# Sixteen Residues of Conversation: A Nanobody Meets a BON Domain

## How the starting design sits

The target is a BON domain-containing protein from Enterobacteriaceae, possibly just one domain of it. The binder is a nanobody, a single antibody domain that reaches its target mainly through three loops. Every structure here is a computer prediction, and so is every verdict on binding; nothing has been measured at the bench.

Target sequence: HADRHDSNEPVTDTWITTKVKADLLASSNVPGTEIKVETVNGVVSLSGTVASQAEKDKAVTTAKGIKGVTRVDAAALKVSAAAKR

Starting binder sequence: QVQLQESGGGLVQAGGSLRLSCAASGSISSDDLMTWYRQAPGKQREWVATMTSSGVKLYASSVEGRFTLSRDNAKNTVYLQMNSLKPEDTAVYYCNLRDPYNSYWGQGTQVTVSS

Predicted complex (target, then binder):
């Protein structure tokens, strides 16, 4: 286990992005295929369109729960009933 | 320490199928992601598909519907079933294990799809 991790290194943005996207796709209450995920220095940006504020809130909560995430920026994640699938 | 070994590549005609295997030795944790990449000569390495420890499967749009991930937890092995193969799928396929801090690569297996 010492060979796999130095204790002071941060969680990589690539791992965070993949894990956030996977967890959104696994959620039945979130249209994960319509949400784009980017991560820079532990800050996750969500963009795209969801059908309701409840879906947006769930996407944000899901992303906040991922190891290494320091903040979630969802300003570009819009709510529109027309995006409902 | 984690080591990865790919197998299952080969020569196949367009429209055919292959199943790739990626066997991992060493400890696998709930944070590990098992990913297939591919690289054709002279091109950048391309993400193909990722399997999470919980069984969530992610695919590149170029392969979705044609390639399918599965796994055998007892063998620490992830499989990539490749159907409806096209010449554009010709590449060396690499298995990658990624944890929160590091990634580990196999040596690759060649897939050649002839027309």
């Amino acid at each position: 286990h010492a060979d796999r991790h130095d204790s002071n290194e941060p969680v990589t943005d690539t791992w965070i992005t993949t894990k956030v996207k996977a967890d959104l796709l696994a959620s039945s209450n979130v249209p994960g295929t319509e949400i784009k995920v980017e991560t820079v220095n532990g800050v996750v940006s969500l963009s795209g369109t969801v059908a309701s504020q409840a879906e947006k809130d769930k996407a944000v909560t899901t992303a906040k729960g991922i190891k290494g995430v320091t903040r979630v920026d969802a300003a570009a994640l819009k709510v529109s009933a027309a995006a409902k699938r | 320490q984690v080591q990865l070994q790919e197998s299952g590549g080969g020569l196949v005609q367009a429209g055919g199928s292959l199943r790739l295997s990626c066997a991992a030795s060493g400890s696998i944790s709930s944070d590990d992601l098992m990913t297939w990449y591919r690289q054709a000569p002279g091109k950048q390495r391309e993400w193909v598909a990722t399997m999470t420890s919980s069984g969530v499967k992610l695919y590149a749009s170029s392969v979705e519907g044609r390639f399918t991930l599965s796994r055998d937890n007892a063998k620490n092995t992830v499989y990539l079933q490749m159907n409806s193969l096209k010449p554009e799928d010709t590449a060396v396929y690499y298995c990658n294990l990624r944890d929160p801090y590091n990634s580990y690569w196999g040596q690759g297996t060649q897939v050649t799809v002839s027309s």

Residues are numbered straight along each chain, not by an antibody scheme.

In the starting model, the nanobody covers the target's flexible amino end and the helix that follows it. The binder's first loop places Asp31 and Leu33 against the target's Trp15, with Asp31 also paired to the target's Lys67. Binder Asp32 and Asp99 both form salt bridges with the target's Arg4. The second loop rests Val56 and Leu58 on target Ala22, and the third loop lays Arg98, Pro100 and Tyr101 along the stretch from His5 to Trp15.

Each round changes one or two binder residues in the best design so far, which we call the parent.

## The first and third loops

The first round concerns Leu33, in the first loop, whose greasy side chain packs on the target's Trp15 and Thr18. The replacement is Leu33Ile, which has the same atoms in a different branching. Should we worry that it might wreck binding?

Result: Yes, binding is predicted to worsen, and the parent stays. The model gives no trustworthy placement for Ile33, so there are no new contacts to read. Perhaps the altered shape fits less well beside Trp15, but the contacts can't confirm that.

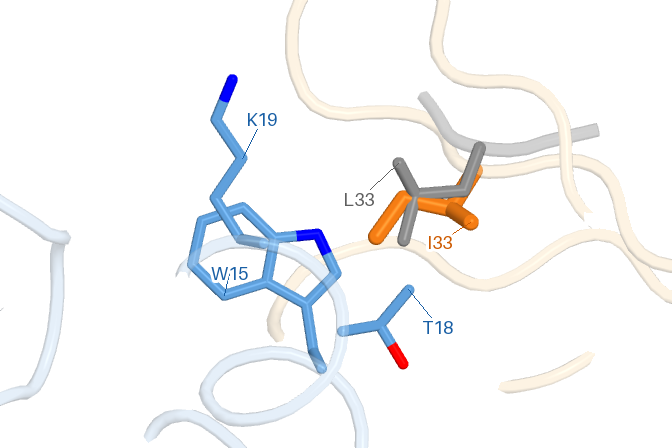
Leu33Ile beside target residues Trp15, Thr18 and Lys19, with the old side chain in gray, the new one in orange and the target in blue. Here and below, any dashes link polar atoms that lie close in one sampled model; some don't hold up in repeat predictions, and the text doesn't count them.

Next come two replacements together, Asp31Ile + Tyr101Leu. Asp31 pairs with target Lys67 and touches Trp15, to which its backbone also hydrogen-bonds. Tyr101, in the third loop, packs on target His5, Glu9, Pro10 and Val11. If we swap in this variant, does the binder hold onto the target any differently?

Result: Yes, it is predicted to lose hold, and by a wide margin, so the parent stays. Neither new residue is placed reliably. The pair gives up a negative charge facing a lysine and a broad aromatic ring, and this round can't say which matters more.

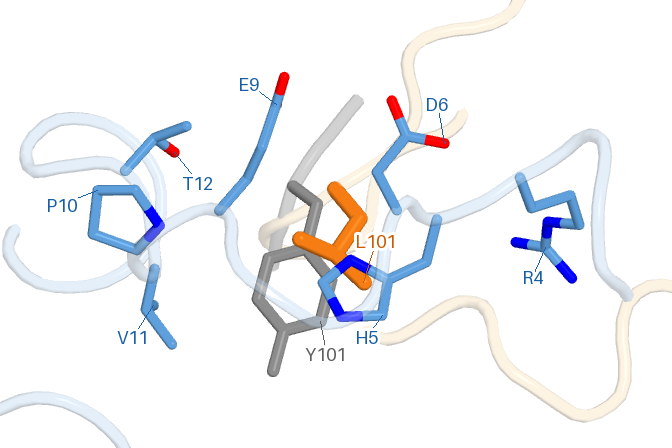
Tyr101Leu, laid onto the earlier design's pose, near target residues Arg4 through Glu9 and on to Pro10, Val11 and Thr12.

Leu97 sits at the start of the third loop and makes only slight contact with target Arg4. Could Leu97Gln cost the binder some of its grip on the target?

Result: Yes, the grip is expected to loosen, and the parent is kept. The new glutamine has no dependable position in the model. So small a contact hardly accounts for the loss; one possibility is that a polar side chain suits this spot's surroundings poorly.

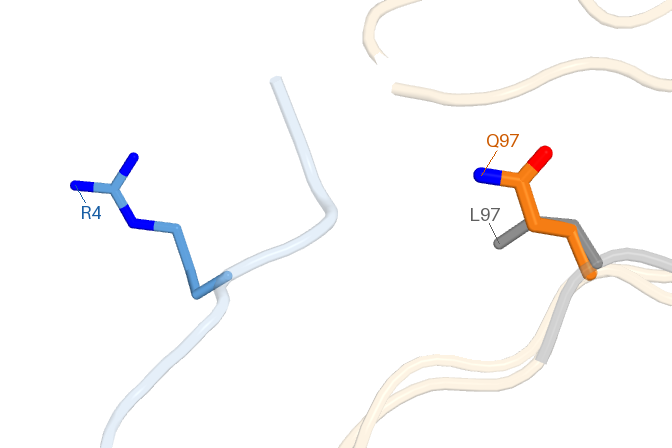
Leu97Gln in the third loop, with target residue Arg4.

Back to Asp31, this time alone. Asp31Asn keeps the size and polarity of the side chain but removes its negative charge, the one that pairs with target Lys67. Is the interaction with the target likely to be reinforced?

Result: No, it is likely undermined, so the parent carries on. The model doesn't settle on a pose for Asn31. Since charge is the main thing that changed, the lost attraction to Lys67 is a reasonable suspect.

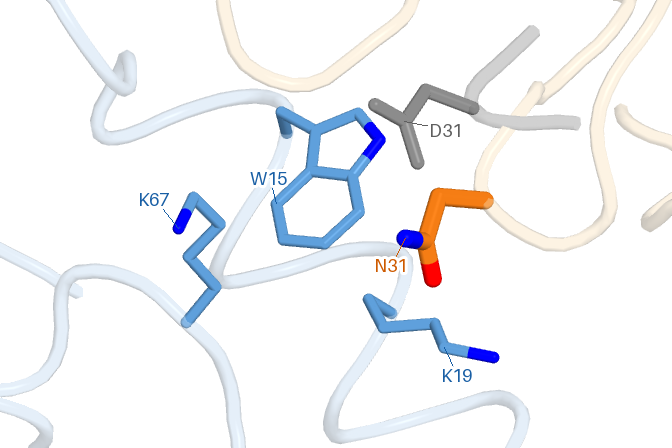
Asp31Asn in the first loop, with target residues Trp15, Lys19 and Lys67.

Its neighbour Asp32 forms a salt bridge with target Arg4. Asp32Leu puts a greasy side chain there instead. Does that weaken the interaction between binder and target?

Result: Yes, the computed interaction is much weaker, and the parent remains. No reliable contacts can be read for Leu32. Leucine can't answer the positive charge of Arg4, which probably explains at least part of the drop.

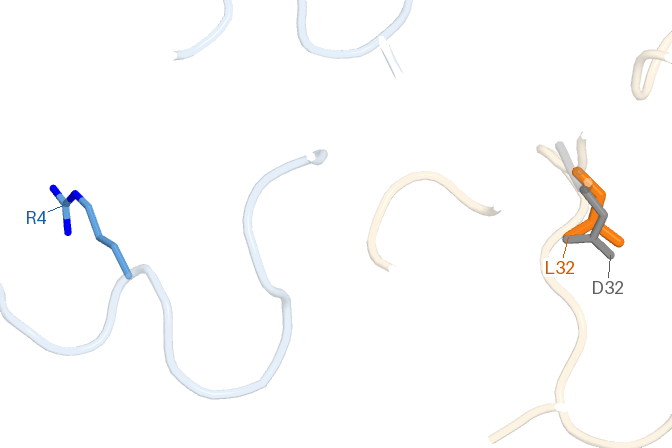
Asp32Leu in the first loop, facing target residue Arg4.

The next pair is Leu33Ala + Tyr104Phe. Leu33 packs on target Trp15 and Thr18, while Tyr104, late in the third loop, packs on target Arg4. Alanine trims most of a side chain; phenylalanine only drops a hydroxyl group. With both in place, does the binder become less sticky toward the target?

Result: Yes, far less sticky by prediction, and the parent stands. Neither residue has a confident placement. Alanine offers much less surface to Trp15, which may contribute, but the round doesn't separate the two replacements.

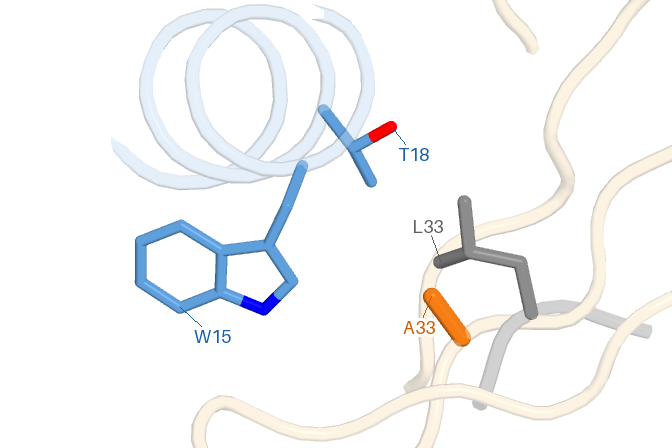
Leu33Ala in the first loop, with target residues Trp15 and Thr18.

## The second loop and the target's amino end

Leu58, at the edge of the second loop, packs on the target's Ala22 and Leu25, a greasy patch of the helix. Leu58Trp puts a much larger aromatic side chain there. Might it wreck binding?

Result: No, it is predicted to improve binding, and this variant becomes the new parent. Trp58 keeps both old contacts and adds target Thr18 and Lys21. The likely reason is size: a wide, flat side chain covers more of the helix.

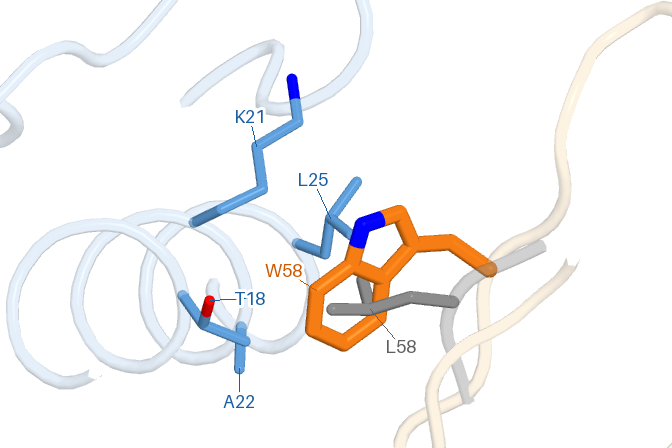
Leu58Trp against target residues Thr18, Lys21, Ala22 and Leu25.

Ser29, in the first loop, lies near the target's amino end and grazes Arg4. Ser29Arg swaps a small polar residue for a long, positively charged one, in a neighbourhood that holds acidic Asp3 and Asp6 as well as basic Arg4. Does the binder hold on any differently?

Result: Yes, it is expected to hold on better, and it becomes the parent. Arg29 forms salt bridges with target Asp3 and Asp6 and packs on Arg4, despite the like charge. Elsewhere, Tyr101 lets go of target His5, and Asn102 loses a hydrogen bond to the backbone of Arg4. The new charge pairs presumably outweigh those losses.

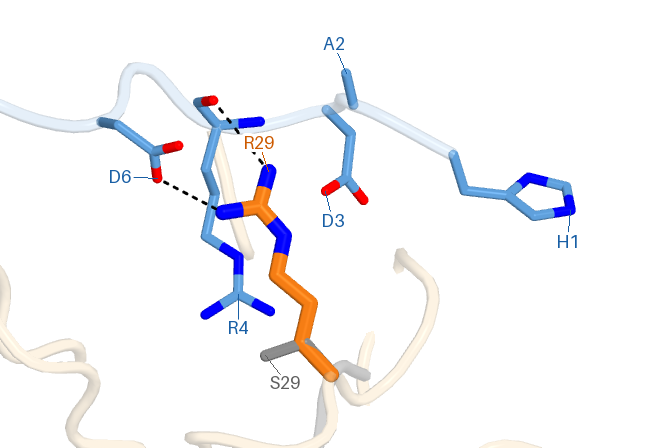
Ser29Arg near target residues His1, Ala2, Asp3, Arg4 and Asp6.

## Around the target's Trp15

Arg98, in the third loop, stretches across target Thr14 and Trp15. Arg98Val is shorter, greasy and uncharged. Could it cost the binder some of its grip?

Result: Yes, the modelled grip loosens, and the parent is retained. Val98 still touches Trp15 but no longer reaches Thr14, and Val56 in the second loop loses its contact with target Ala22. The shorter side chain probably covers too little.

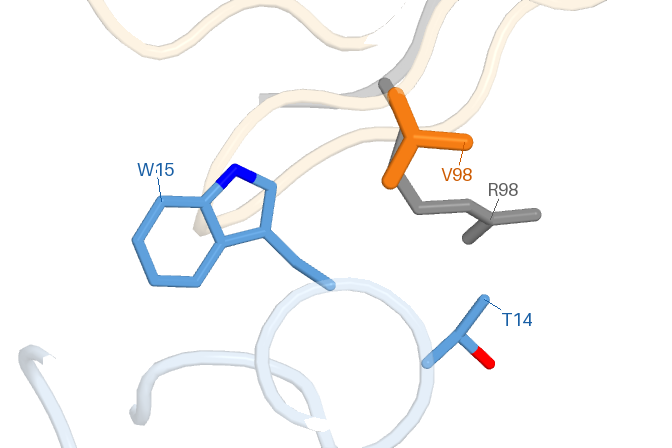
Arg98Val in the third loop, with target residues Thr14 and Trp15.

Thr52, in the second loop, makes only a glancing contact with target Ala22. Thr52Trp brings in a bulky aromatic ring, as Leu58Trp did a few positions along. Is the interaction likely to be reinforced?

Result: No, it is likely undermined, and badly, so the parent stays. Trp52 does gain contacts with target Trp15, Lys19 and Ala22, but Leu33 loses its own packing on Trp15. The new bulk may crowd out a neighbour that was already doing useful work. More contacts at one position needn't mean a better interface.

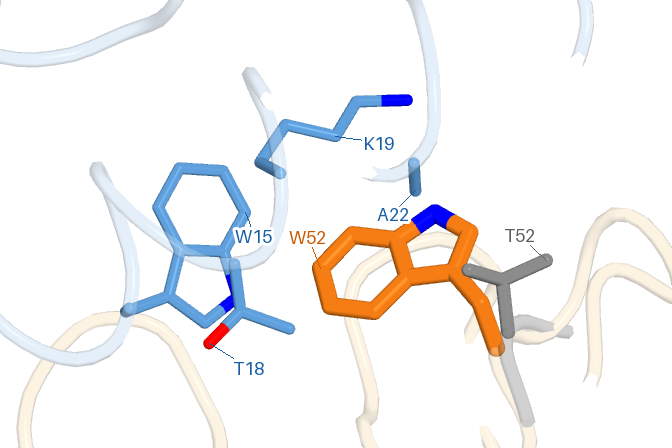
Thr52Trp in the second loop, with target residues Trp15, Thr18, Lys19 and Ala22.

Asp31Ile now returns without its earlier partner. In the parent, Asp31 still pairs with target Lys67, packs on Trp15 and hydrogen-bonds to it through its backbone. Does the replacement weaken the interaction?

Result: Yes, the prediction is a much weaker interaction, and the parent holds its place. Ile31 has no reliable pose. With Tyr101 left intact, this round shows that the change at position 31 is harmful by itself in the model, plausibly because isoleucine can't pair with a lysine.

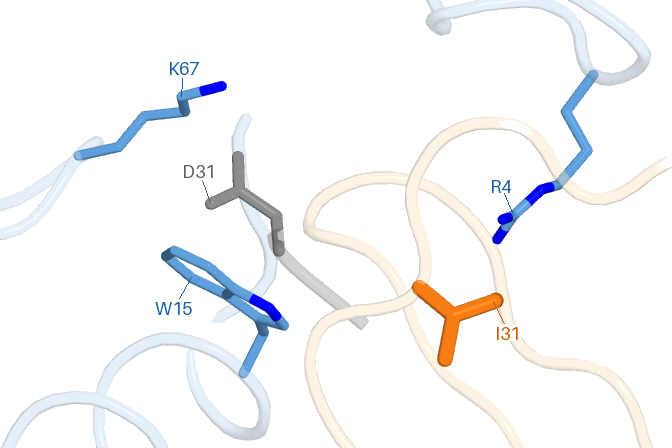
Asp31Ile, laid onto the earlier design's pose, with target residues Arg4, Trp15 and Lys67.

Another pair touches the same loop: Arg29Ser + Asp31Gln. The first restores the original serine, removing the salt bridges to target Asp3 and Asp6. The second trades the charge facing Lys67 for a longer, neutral side chain. Does the binder become less sticky?

Result: Yes, much less sticky by prediction, and the parent is unchanged. Neither residue is placed with confidence. Both replacements remove a charge that had an opposite partner on the target, which fits the drop, though their shares can't be divided.

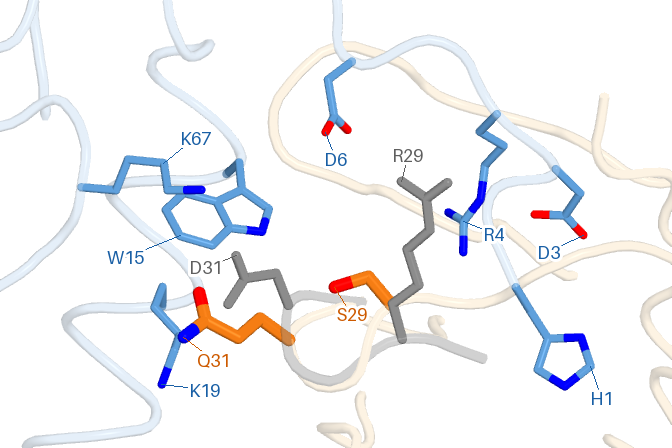
Arg29Ser + Asp31Gln, laid onto the earlier design's pose, with target residues His1, Asp3, Arg4, Asp6, Trp15, Lys19 and Lys67.

## Loop edges and supporting positions

Ser27, where the first loop begins, uses its backbone to hydrogen-bond with target Arg4. Val56 packs on target Ala22. The replacements Ser27Tyr + Val56Asp put a large ring at one site and a negative charge at the other. Is there cause to worry about binding?

Result: Yes, binding is predicted to worsen greatly, and the parent stays. The model offers no dependable contacts for either newcomer. A charged group is a poor match for alanine, so Val56Asp may be part of the trouble, but Ser27Tyr can't be cleared.

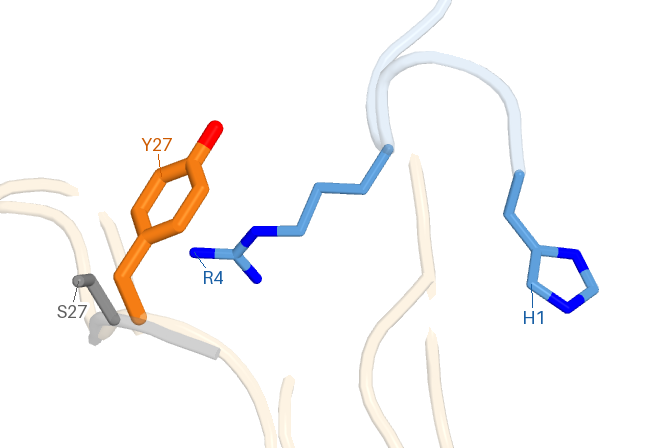
Ser27Tyr at the start of the first loop, with target residues His1 and Arg4.

Leu33Ile comes back, now in the newer parent and joined by Ser53Val. Leu33 packs on target Trp15 and Thr18; Ser53, in the second loop, has no steady contact with the target. Does this variant hold on any differently?

Result: Yes, it is predicted to hold on better, and it becomes the parent. Ile33 keeps the same two contacts, Val53 still makes no steady one, and Val56 gains target Leu25. That extra greasy contact may help. Leu33Ile fared worse alone in the starting design, but both the background and the partner have changed, so neither replacement can take the credit.

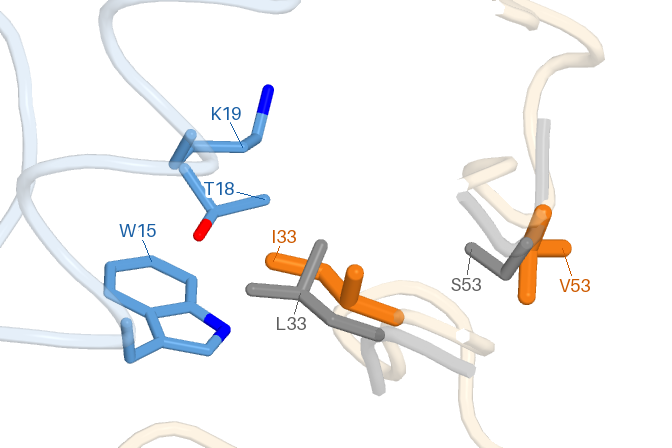
Leu33Ile + Ser53Val, with target residues Trp15, Thr18 and Lys19.

Asn102, in the third loop, uses its side chain to hydrogen-bond with the backbone of target His5. Asn102Tyr is larger and aromatic. Could it cost the binder some grip?

Result: No, the grip is expected to stay about as before, so the parent is kept. Tyr102 gives up that hydrogen bond and packs on target Ser7 instead, while Arg29 gains a hydrogen bond to the backbone of Arg4. The gains and losses seem roughly to cancel.

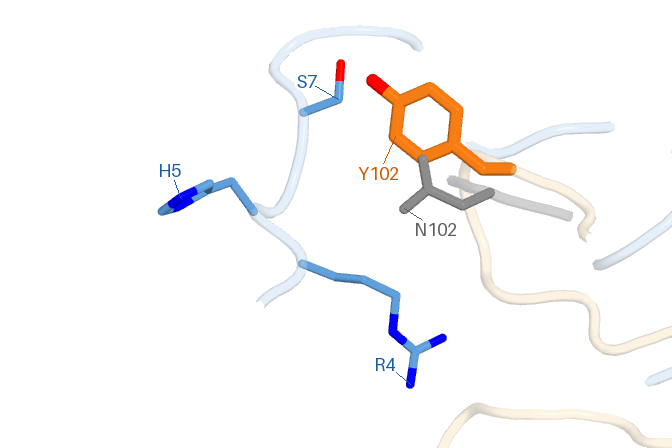
Asn102Tyr in the third loop, with target residues Arg4, His5 and Ser7.

The last pair is Leu97Ser + Arg98Pro, side by side in the third loop. Leu97 only brushes target Arg4, while Arg98 packs on Thr14 and Trp15. Is the interaction likely to be reinforced?

Result: No, it is likely undermined, and severely, so the parent stands. Neither new residue has a trustworthy position. Proline lacks arginine's reach and also stiffens the backbone, either of which could hurt, but the effect of Leu97Ser isn't separated.

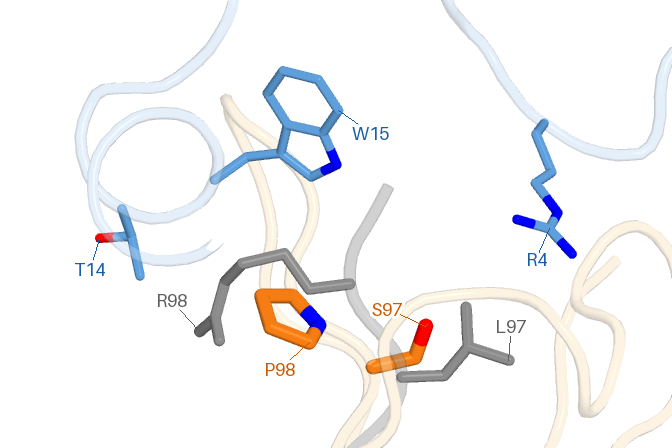
Leu97Ser + Arg98Pro, laid onto the earlier design's pose, with target residues Arg4, Thr14 and Trp15.

The best design overall is therefore the starting nanobody with Leu58Trp, Ser29Arg and Leu33Ile + Ser53Val. It is predicted to bind far better than the start, though its modelled interface earns only moderate confidence.

Final binder sequence: QVQLQESGGGLVQAGGSLRLSCAASGSIRSDDIMTWYRQAPGKQREWVATMTVSGVKWYASSVEGRFTLSRDNAKNTVYLQMNSLKPEDTAVYYCNLRDPYNSYWGQGTQVTVSS

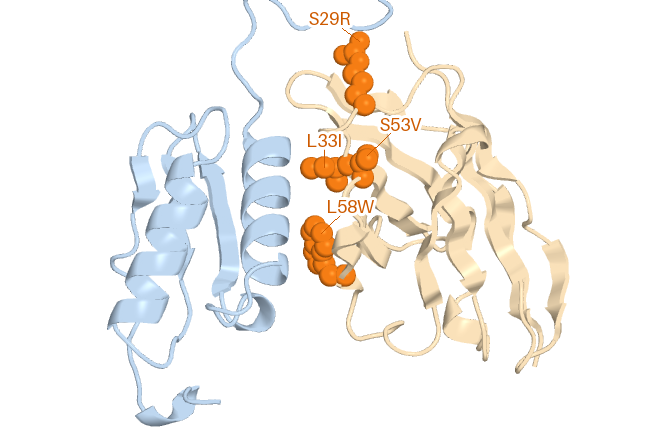
The whole final complex, with the target in pale blue, the binder in pale orange and the side chains that differ from the start as orange spheres.

## What this target wants from a binder

The predictions favor matching charges at the target's amino end and Lys67. Position 31 wants a negative charge: neutral Asn and Ile each did worse alone. Position 32 also favors an acid, opposite Arg4. Asp99 shares that partner but was never varied. At position 29, a long positive side chain that reaches the target's acidic residues is favored over serine.

Along the helix, they favor broad, greasy cover. Tryptophan suits position 58, over Ala22 and Leu25, but not position 52, where it comes with the loss of a neighbour's contact. Position 33 appears to want a greasy side chain against Trp15; whether Leu or Ile is better depends on context that these rounds don't untangle. At position 98, arginine's reach is favored over valine.

Position 97 favors leucine over glutamine for reasons the contacts don't reveal, while position 102 tolerates either Asn or Tyr. What to avoid is neutralizing the acids of the first loop, shortening Arg98, or adding bulk where it may disturb packing on Trp15. A charge at position 56 and the loss of the ring at 101 are also suspect, but each was tried only alongside another change.